# Exploring a minibinder against a PqqD family protein

Our target is a PqqD family protein from Bacillaceae.

Target sequence: MKIIRNQETATTVLENECIVLNLDNGQYFGLEGALKELWIEIENERKDKKDILIKWQSAFDQTEEELSAILNEAIQELTHHKLIKIEDKS

Starting binder: SPKSFRIRLWFIEVTMTKKGGIISMSVKVTDDGEEYEGSVTVAEEDVEEFVEELKEALDNGEVEDEMERKFLSAVIALLNTRDPLLALQQ

Structure prediction before any mutation:
């Protein structure tokens, strides 16, 4: 499972959050915590979900199971607001 | 460092206009039922300096109220993306 930013977005990165404009509908969101971390992770290229989880396991003091649940929830939230797209393998 | 790693998304509502080189906006931020709103007026030629002053105030801890911090963060992002935002609101 690869995760990619919707190309029609604009981002402002601040110390504690990212603020993201969806250029398709004019909606703005503040992203904090895991949402900010996921958003920054996919800034330059699509990423495999497994690679993100591995990185988070080395960076954060939580169990793999907790981080996996948080990552899945973050993906669902950003997808719901049309900020990311999910790319399945061929 | 032990940080709480959580999902946090908050919302921004804006009306922005530009007339005679003056940017005016009405901004409301909403996070989990808490709201903060205000208005900002700034000349186009002053935007960069104004944004840097806001960033410094946020970075220096001069703004302690969490909702006020979100409001100012939203103002920075709105000014940073003013051209596409104005195009969408026509």
């Amino acid at each position: 499972m690869k995760i990619i930013r919707n190309q029609e977005t604009a981002t402002t990165v601040l110390e504690n959050e990212c603020i993201v404009l969806n250029l398709d509908n004019g909606q703005y969101f503040g992203l904090e915590g895991a949402l900010k971390e996921l958003w920054i992770e996919i800034e330059n290229e699509r990423k495999d979900k497994k690679d993100i989880l591995i990185k988070w396991q080395s960076a954060f003091d939580q169990t793999e199971e907790e981080l996996s649940a948080i990552l899945n929830e973050a993906i669902q939230e950003l997808t719901h607001h049309k900020l990311i797209k999910i790319e399945d393998k061929s | 460092s032990p940080k709480s790693f959580r999902i946090r998304l908050w919302f921004i509502e804006v009306t922005m206009t530009k007339k005679g080189g003056i940017i005016s906006m009405s901004v409301k931020v909403t996070d989990d039922g808490e709201e903060y709103e205000g208005s900002v007026t700034v000349a186009e030629e002053d935007v960069e300096e104004f944004v840097e002053e806001l960033k410094e105030a946020l970075d220096n801890g001069e703004v302690e109220d969490e909702m006020e911090r979100k409001f100012l963060s939203a103002v920075i992002a709105l000014l940073n993306t003013r051209d596409p935002l104005l195009a969408l609101q026509q």

Every structure and outcome here comes from computation, with nothing measured at the bench.

## 1. W10Y

We begin with W10Y, in the binder's first strand. Trp10 lies against target Glu17, Ile19, Gly30 and Glu32, hydrogen-bonding to the last two. Relative to the start, predicted binding improves, so this candidate becomes our baseline, the design we build on.

Tyr10 keeps the backbone bond to Gly30, leaves Ile19, and hydrogen-bonds to Glu17 instead of Glu32. Its hydroxyl may be better placed for this acidic patch.

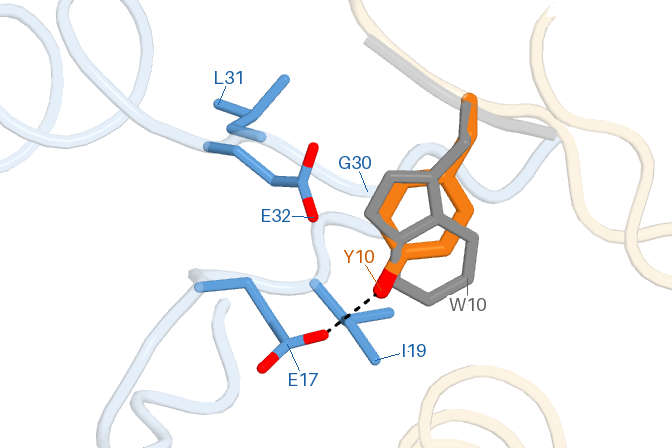
W10Y near target Glu17, Gly30 and Glu32, with the old side chain gray, the new one orange and target residues blue. These views use one predicted model apiece and draw its polar contacts as dashes; the text counts only contacts that most of the models share.

## 2. I7H

Along the same strand, binder Ile7 touches target Leu35, Ile70, Glu73, Ala74 and Glu77. I7H is worth a look, because it improves modelled binding. We keep it.

His7 retains Leu35 and Ala74 and hydrogen-bonds to Glu73, probably suiting a partly greasy, partly acidic site. Binder Arg69 also gains salt bridges to target Glu17 and Glu32.

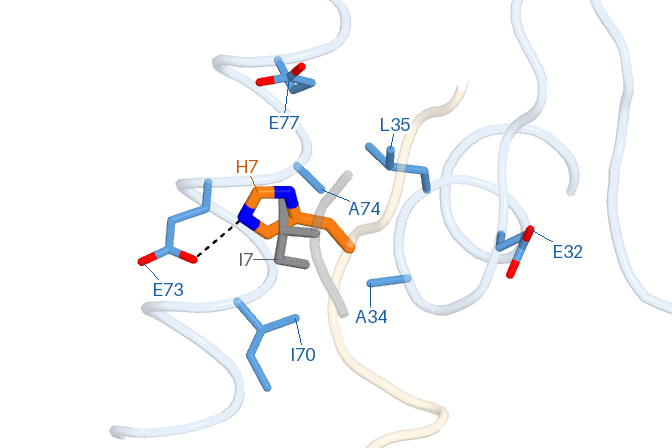
I7H among target Leu35, Glu73 and Ala74.

## 3. F5L and K70F

Binder Phe5 nestles among target Ala34, Glu37, Trp56, Phe60, Leu67 and Ile70, while binder Lys70 forms a salt bridge with target Glu32. The flag on F5L with K70F: a large predicted affinity loss. The baseline stays.

Leu5 keeps those neighbours, and Phe70 touches Glu32 without pairing with its charge. We might suspect the lost salt bridge, but this candidate alone cannot separate the edits.

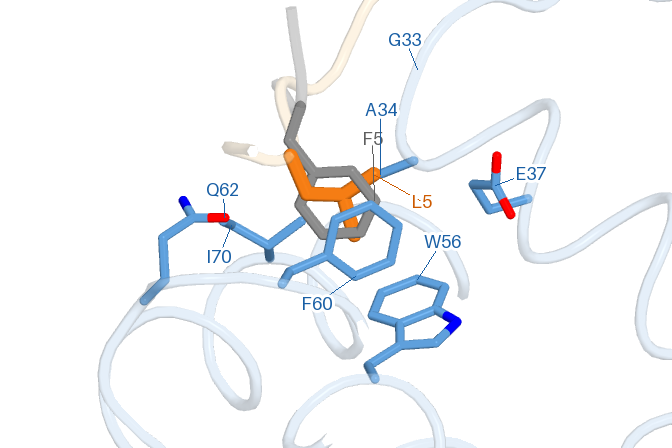
F5L among target Ala34, Trp56, Phe60 and Ile70.

## 4. A74V

Our next entry is A74V, in the binder's second helix, where Ala74 grazes target Ile19. Relative to the baseline, computed binding deteriorates sharply, so alanine stays.

Val74 still only grazes Ile19, while binder Asn80, Thr81 and Pro84 lose interactions with target Thr12, Tyr28 and Leu23, respectively. The extra bulk may displace the helix.

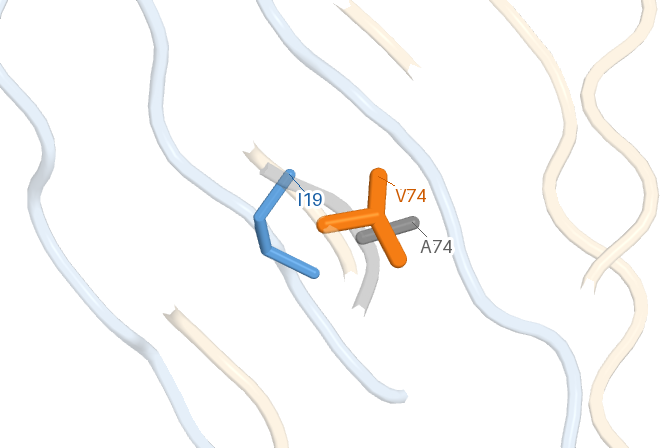
A74V beside target Ile19.

## 5. D59E

In the binder's first helix, Asp59 sits near another negative charge, target Glu15. D59E deserves a look, because it leaves predicted binding about the same. We set it aside.

Glu59 keeps the charge and just brushes Glu15, suggesting this encounter matters little.

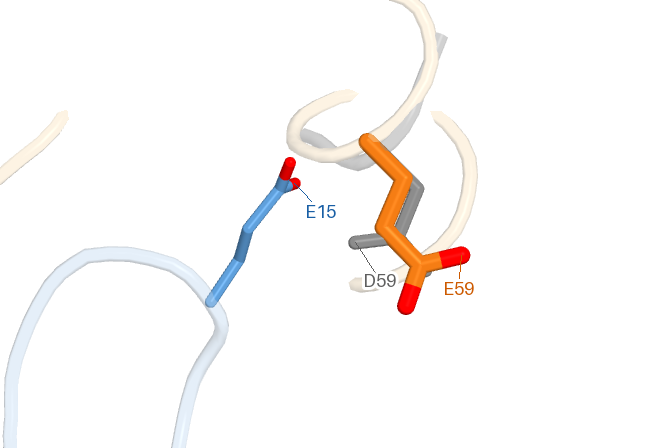
D59E beside target Glu15.

## 6. L9I and E66N

Binder Leu9 contacts target Phe29, Leu31, Leu35, Glu77 and His81, and binder Glu66 lies near the similarly charged target Glu32. The flag on L9I with E66N: little change in expected affinity. Neither is kept.

Ile9 meets the same partners, and Asn66 has no lasting target contact. Easing the repulsion apparently buys little, unless the edits offset each other.

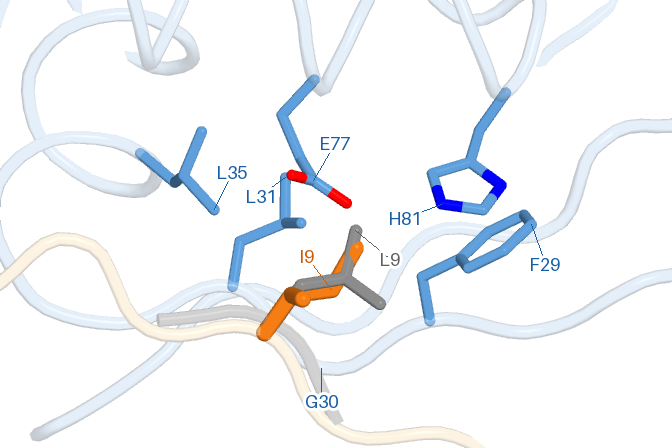
L9I among target Phe29, Leu31 and Leu35.

## 7. L88W

Now comes L88W, near the binder's end, where Leu88 rests against target Leu23. Compared with the baseline, modelled binding deteriorates, and we retain leucine.

Trp88 leaves Leu23 for target Asp24, Asn25 and Gly26. It seems to trade a good hydrophobic match for a more polar surface.

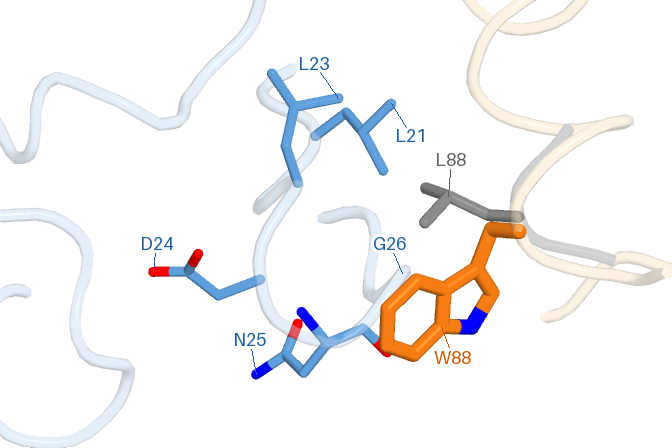
L88W near target Leu23, Asp24, Asn25 and Gly26.

## 8. L85D

One helical turn back, binder Leu85 leans on target Tyr28. L85D is worth a look, because it severely impairs predicted binding. We drop it.

Asp85 finds no stable partner, and binder Asn80 and Thr81 lose their hydrogen bonds to target Thr12 and Tyr28. A short, charged side chain is probably poor cover for an aromatic ring.

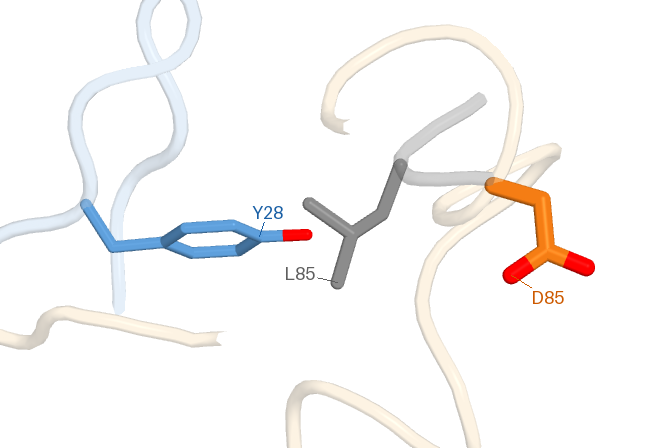
L85D beside target Tyr28.

## 9. S4R

In the binder's opening loop, Ser4 skims target Gly33. The flag on S4R: computed affinity hardly moves, so serine stays.

Arg4 makes no persistent target contact. Even near an acidic surface, a positive charge presumably needs a well-placed partner.

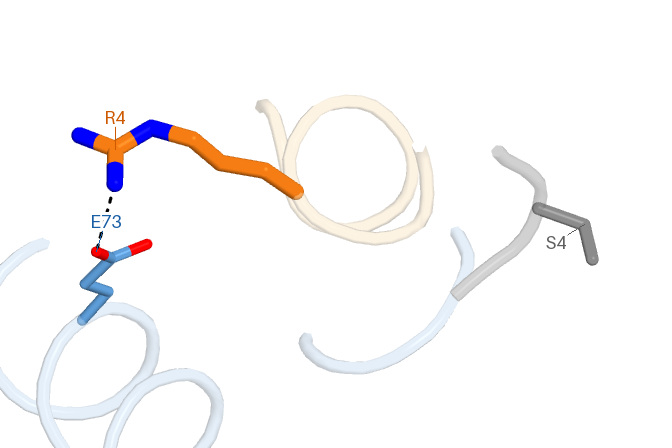
S4R near target Glu73, with the old binder laid onto the new pose.

## 10. Y10M

The next entry is Y10M. Binder Tyr10 hydrogen-bonds to target Glu17 and the Gly30 backbone, and touches Glu32. Relative to the baseline, predicted binding deteriorates. We keep tyrosine.

Met10 holds only Gly30, and binder Arg69 loses its bridge to target Glu32, although binder Arg8 gains one. This site seems to prefer a ring bearing a hydrogen-bond donor.

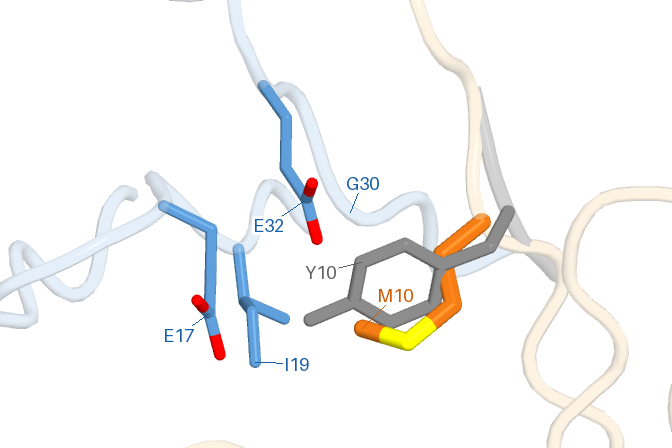
Y10M near target Glu17, Gly30 and Glu32.

## 11. L78A

Back on the second helix, binder Leu78 presses against target Tyr28. L78A merits a look, because it improves computed binding. It joins the baseline.

Ala78 scarcely reaches Tyr28, while binder Asn80 settles against target Thr12. Less bulk may let the helix seat better, though the contacts alone don't establish that.

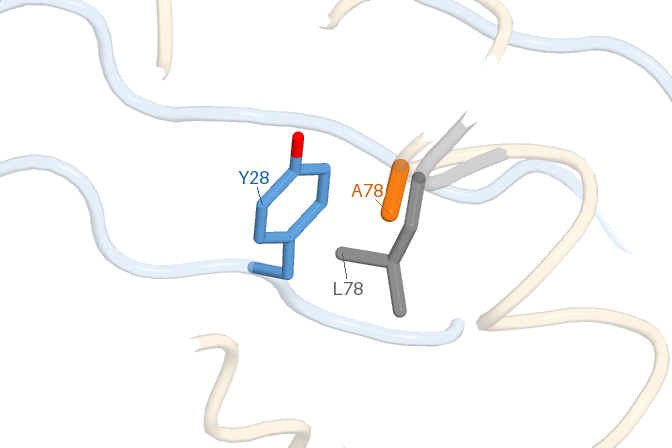
L78A beside target Tyr28.

## 12. A77V

Next door, binder Ala77 sits against target Thr12 and Ile19. The flag on A77V: a predicted affinity loss, so the baseline stands.

Val77 additionally reaches target Tyr28, but binder Asn80 loses its hold on Thr12. The branched side chain may act as a wedge, adding one contact at the expense of others.

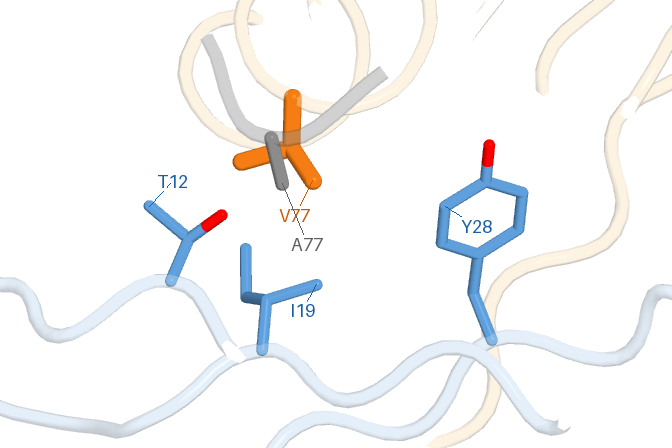
A77V among target Thr12, Ile19 and Tyr28.

## 13. I76N and A77M

This candidate pairs I76N with A77M. Binder Ile76 brushes target Thr12 and Leu14, and binder Ala77 meets target Thr12 and Ile19. Against the baseline, modelled binding deteriorates, and we take neither.

Asn76 has no lasting target contact, while Met77 spreads over target Ala10, Thr11, Ile19 and Tyr28. Binder Asn80 again loses its hydrogen bond. Crowding would fit both replacements of Ala77, but I76N may contribute.

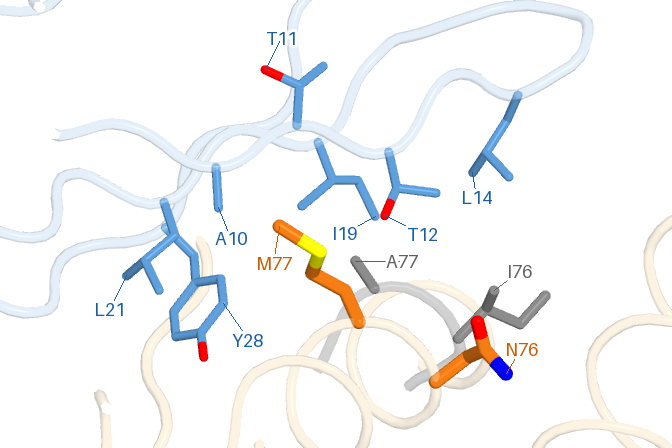
I76N and A77M near target Thr12, Leu14, Ile19 and Tyr28.

## 14. D59T

We return to binder Asp59, still close to target Glu15. D59T is worth a look, because it doesn't appreciably move predicted binding. Aspartate stays.

Thr59 removes the charge and only skims Glu15. As with D59E, the likely lesson is that this repulsion costs little.

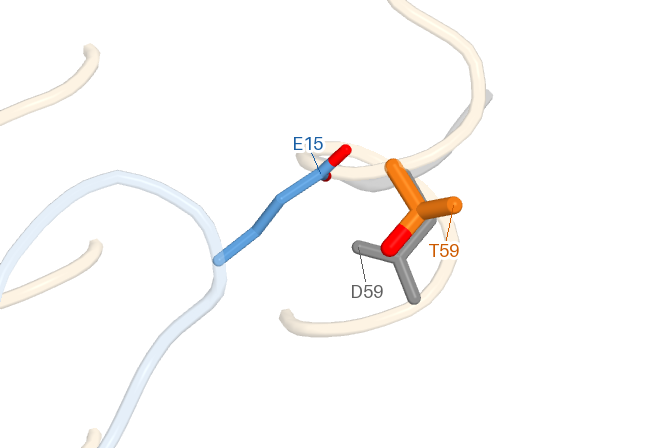
D59T beside target Glu15.

## 15. L9M

Binder Leu9 is surrounded by target Phe29, Leu31, Leu35, Glu77 and His81. The flag on L9M: essentially unchanged affinity in the model. We stay with leucine.

Met9 reaches the same residues, as isoleucine does, so the pocket appears to accept several hydrophobic shapes.

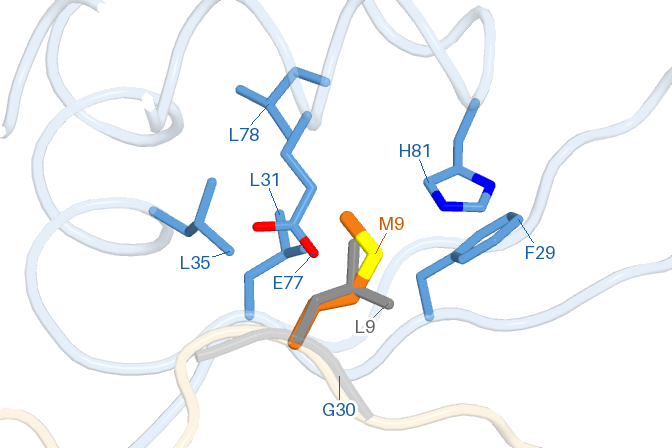
L9M among target Phe29, Leu31, Leu35 and His81.

## 16. S73K

Our next entry is S73K, where binder Ser73 lightly contacts target Leu14, Glu17 and Ile19. Relative to the baseline, expected binding persists about unchanged, and we leave the edit out.

Lys73 lies along Leu14 and forms a salt bridge with Glu17, but binder Arg69 loses its bridges to target Glu17 and Glu32. Gain and loss may cancel.

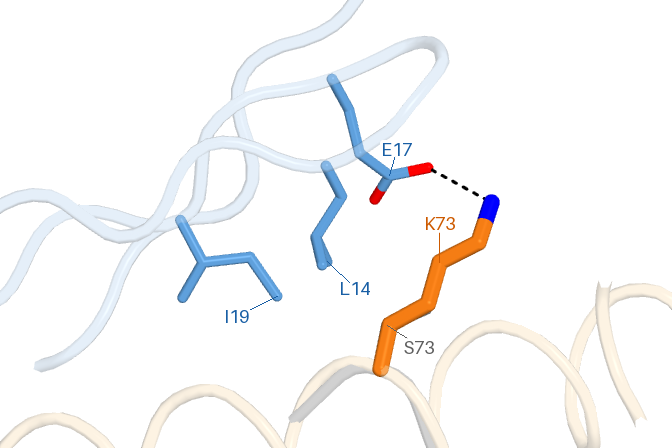
S73K near target Leu14, Glu17 and Ile19.

## 17. F5L

In the current baseline, binder Phe5 touches target Gly33, Ala34, Trp56, Phe60 and Ile70. F5L alone deserves a look, because predicted binding holds roughly level. Phenylalanine stays.

Leu5 occupies much the same hydrophobic pocket and adds a backbone hydrogen bond to target Gln62. That points to K70F as the likelier cause of candidate 3's loss, although the baseline now also carries L78A.

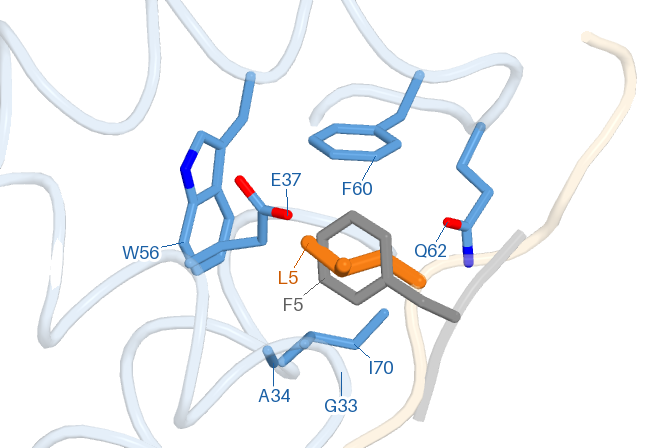
F5L among target Trp56, Phe60, Gln62 and Ile70.

## 18. H7P and R8F

Binder His7 now touches target Leu35 and Glu73, and binder Arg8 shares a backbone hydrogen bond with target Glu32. The flag on H7P with R8F: a predicted affinity gain. We keep both.

Pro7 fits against target Ala34, Leu35 and Ala74. Phe8 preserves the backbone bond and also rests against Glu32. Proline may stiffen the strand's start while phenylalanine covers more surface, but we cannot credit either separately.

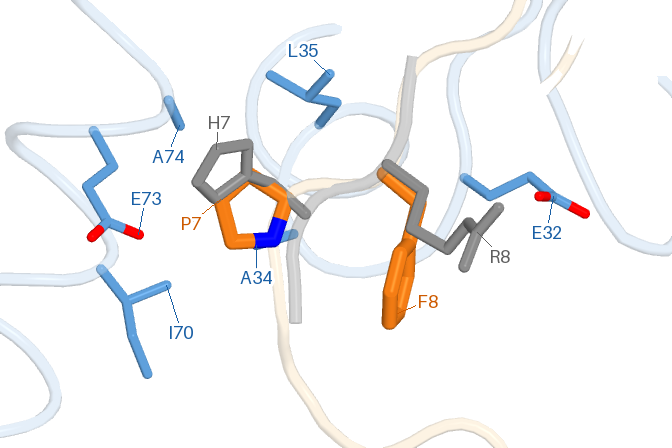
H7P and R8F near target Glu32, Ala34, Leu35 and Ala74.

## What this target wants

The best candidate carries H7P, R8F, W10Y and L78A, with proline standing where the start has isoleucine. It ranks far above the start, and its interface is predicted with confidence.

Final binder: SPKSFRPFLYFIEVTMTKKGGIISMSVKVTDDGEEYEGSVTVAEEDVEEFVEELKEALDNGEVEDEMERKFLSAVIAALNTRDPLLALQQ

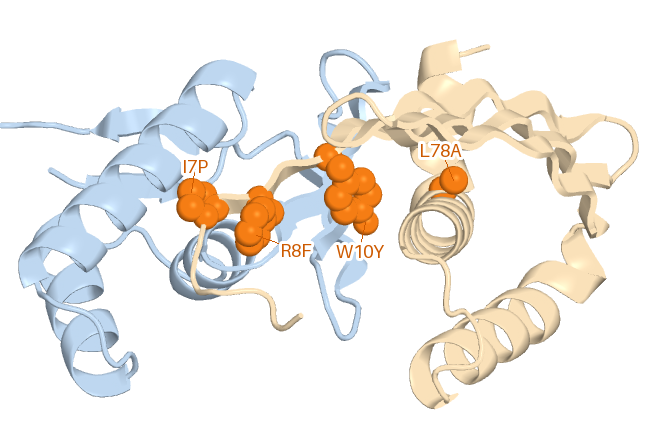
The final complex, with the target pale blue, the binder pale orange and side chains that differ from the start as orange spheres.

The predictions favor a binder strand whose backbone pairs with target Tyr28, Gly30 and Glu32. Hydrophobic side chains anchor this region: phenylalanine or leucine at binder position 5, and leucine or something similar at 9. Binder Phe11 and Ile12 add contacts, though neither is varied. Tyrosine is the best option tried at 10, reaching target Glu17, and binder Pro7 and Phe8 are favored as a pair.

On the binder's second helix, the predictions favor small alanines at 74, 77 and 78, and leucines at 85 and 88 to cover target Tyr28 and Leu23. They also support keeping the hydrogen bonds from binder Asn80 and Thr81, and positive charges at 69 and 70 facing the target's Glu17 and Glu32 patch.

What they suggest avoiding in the binder is extra bulk at 74, 77 or 88, aspartate at 85, methionine at 10 and, probably, phenylalanine in place of Lys70.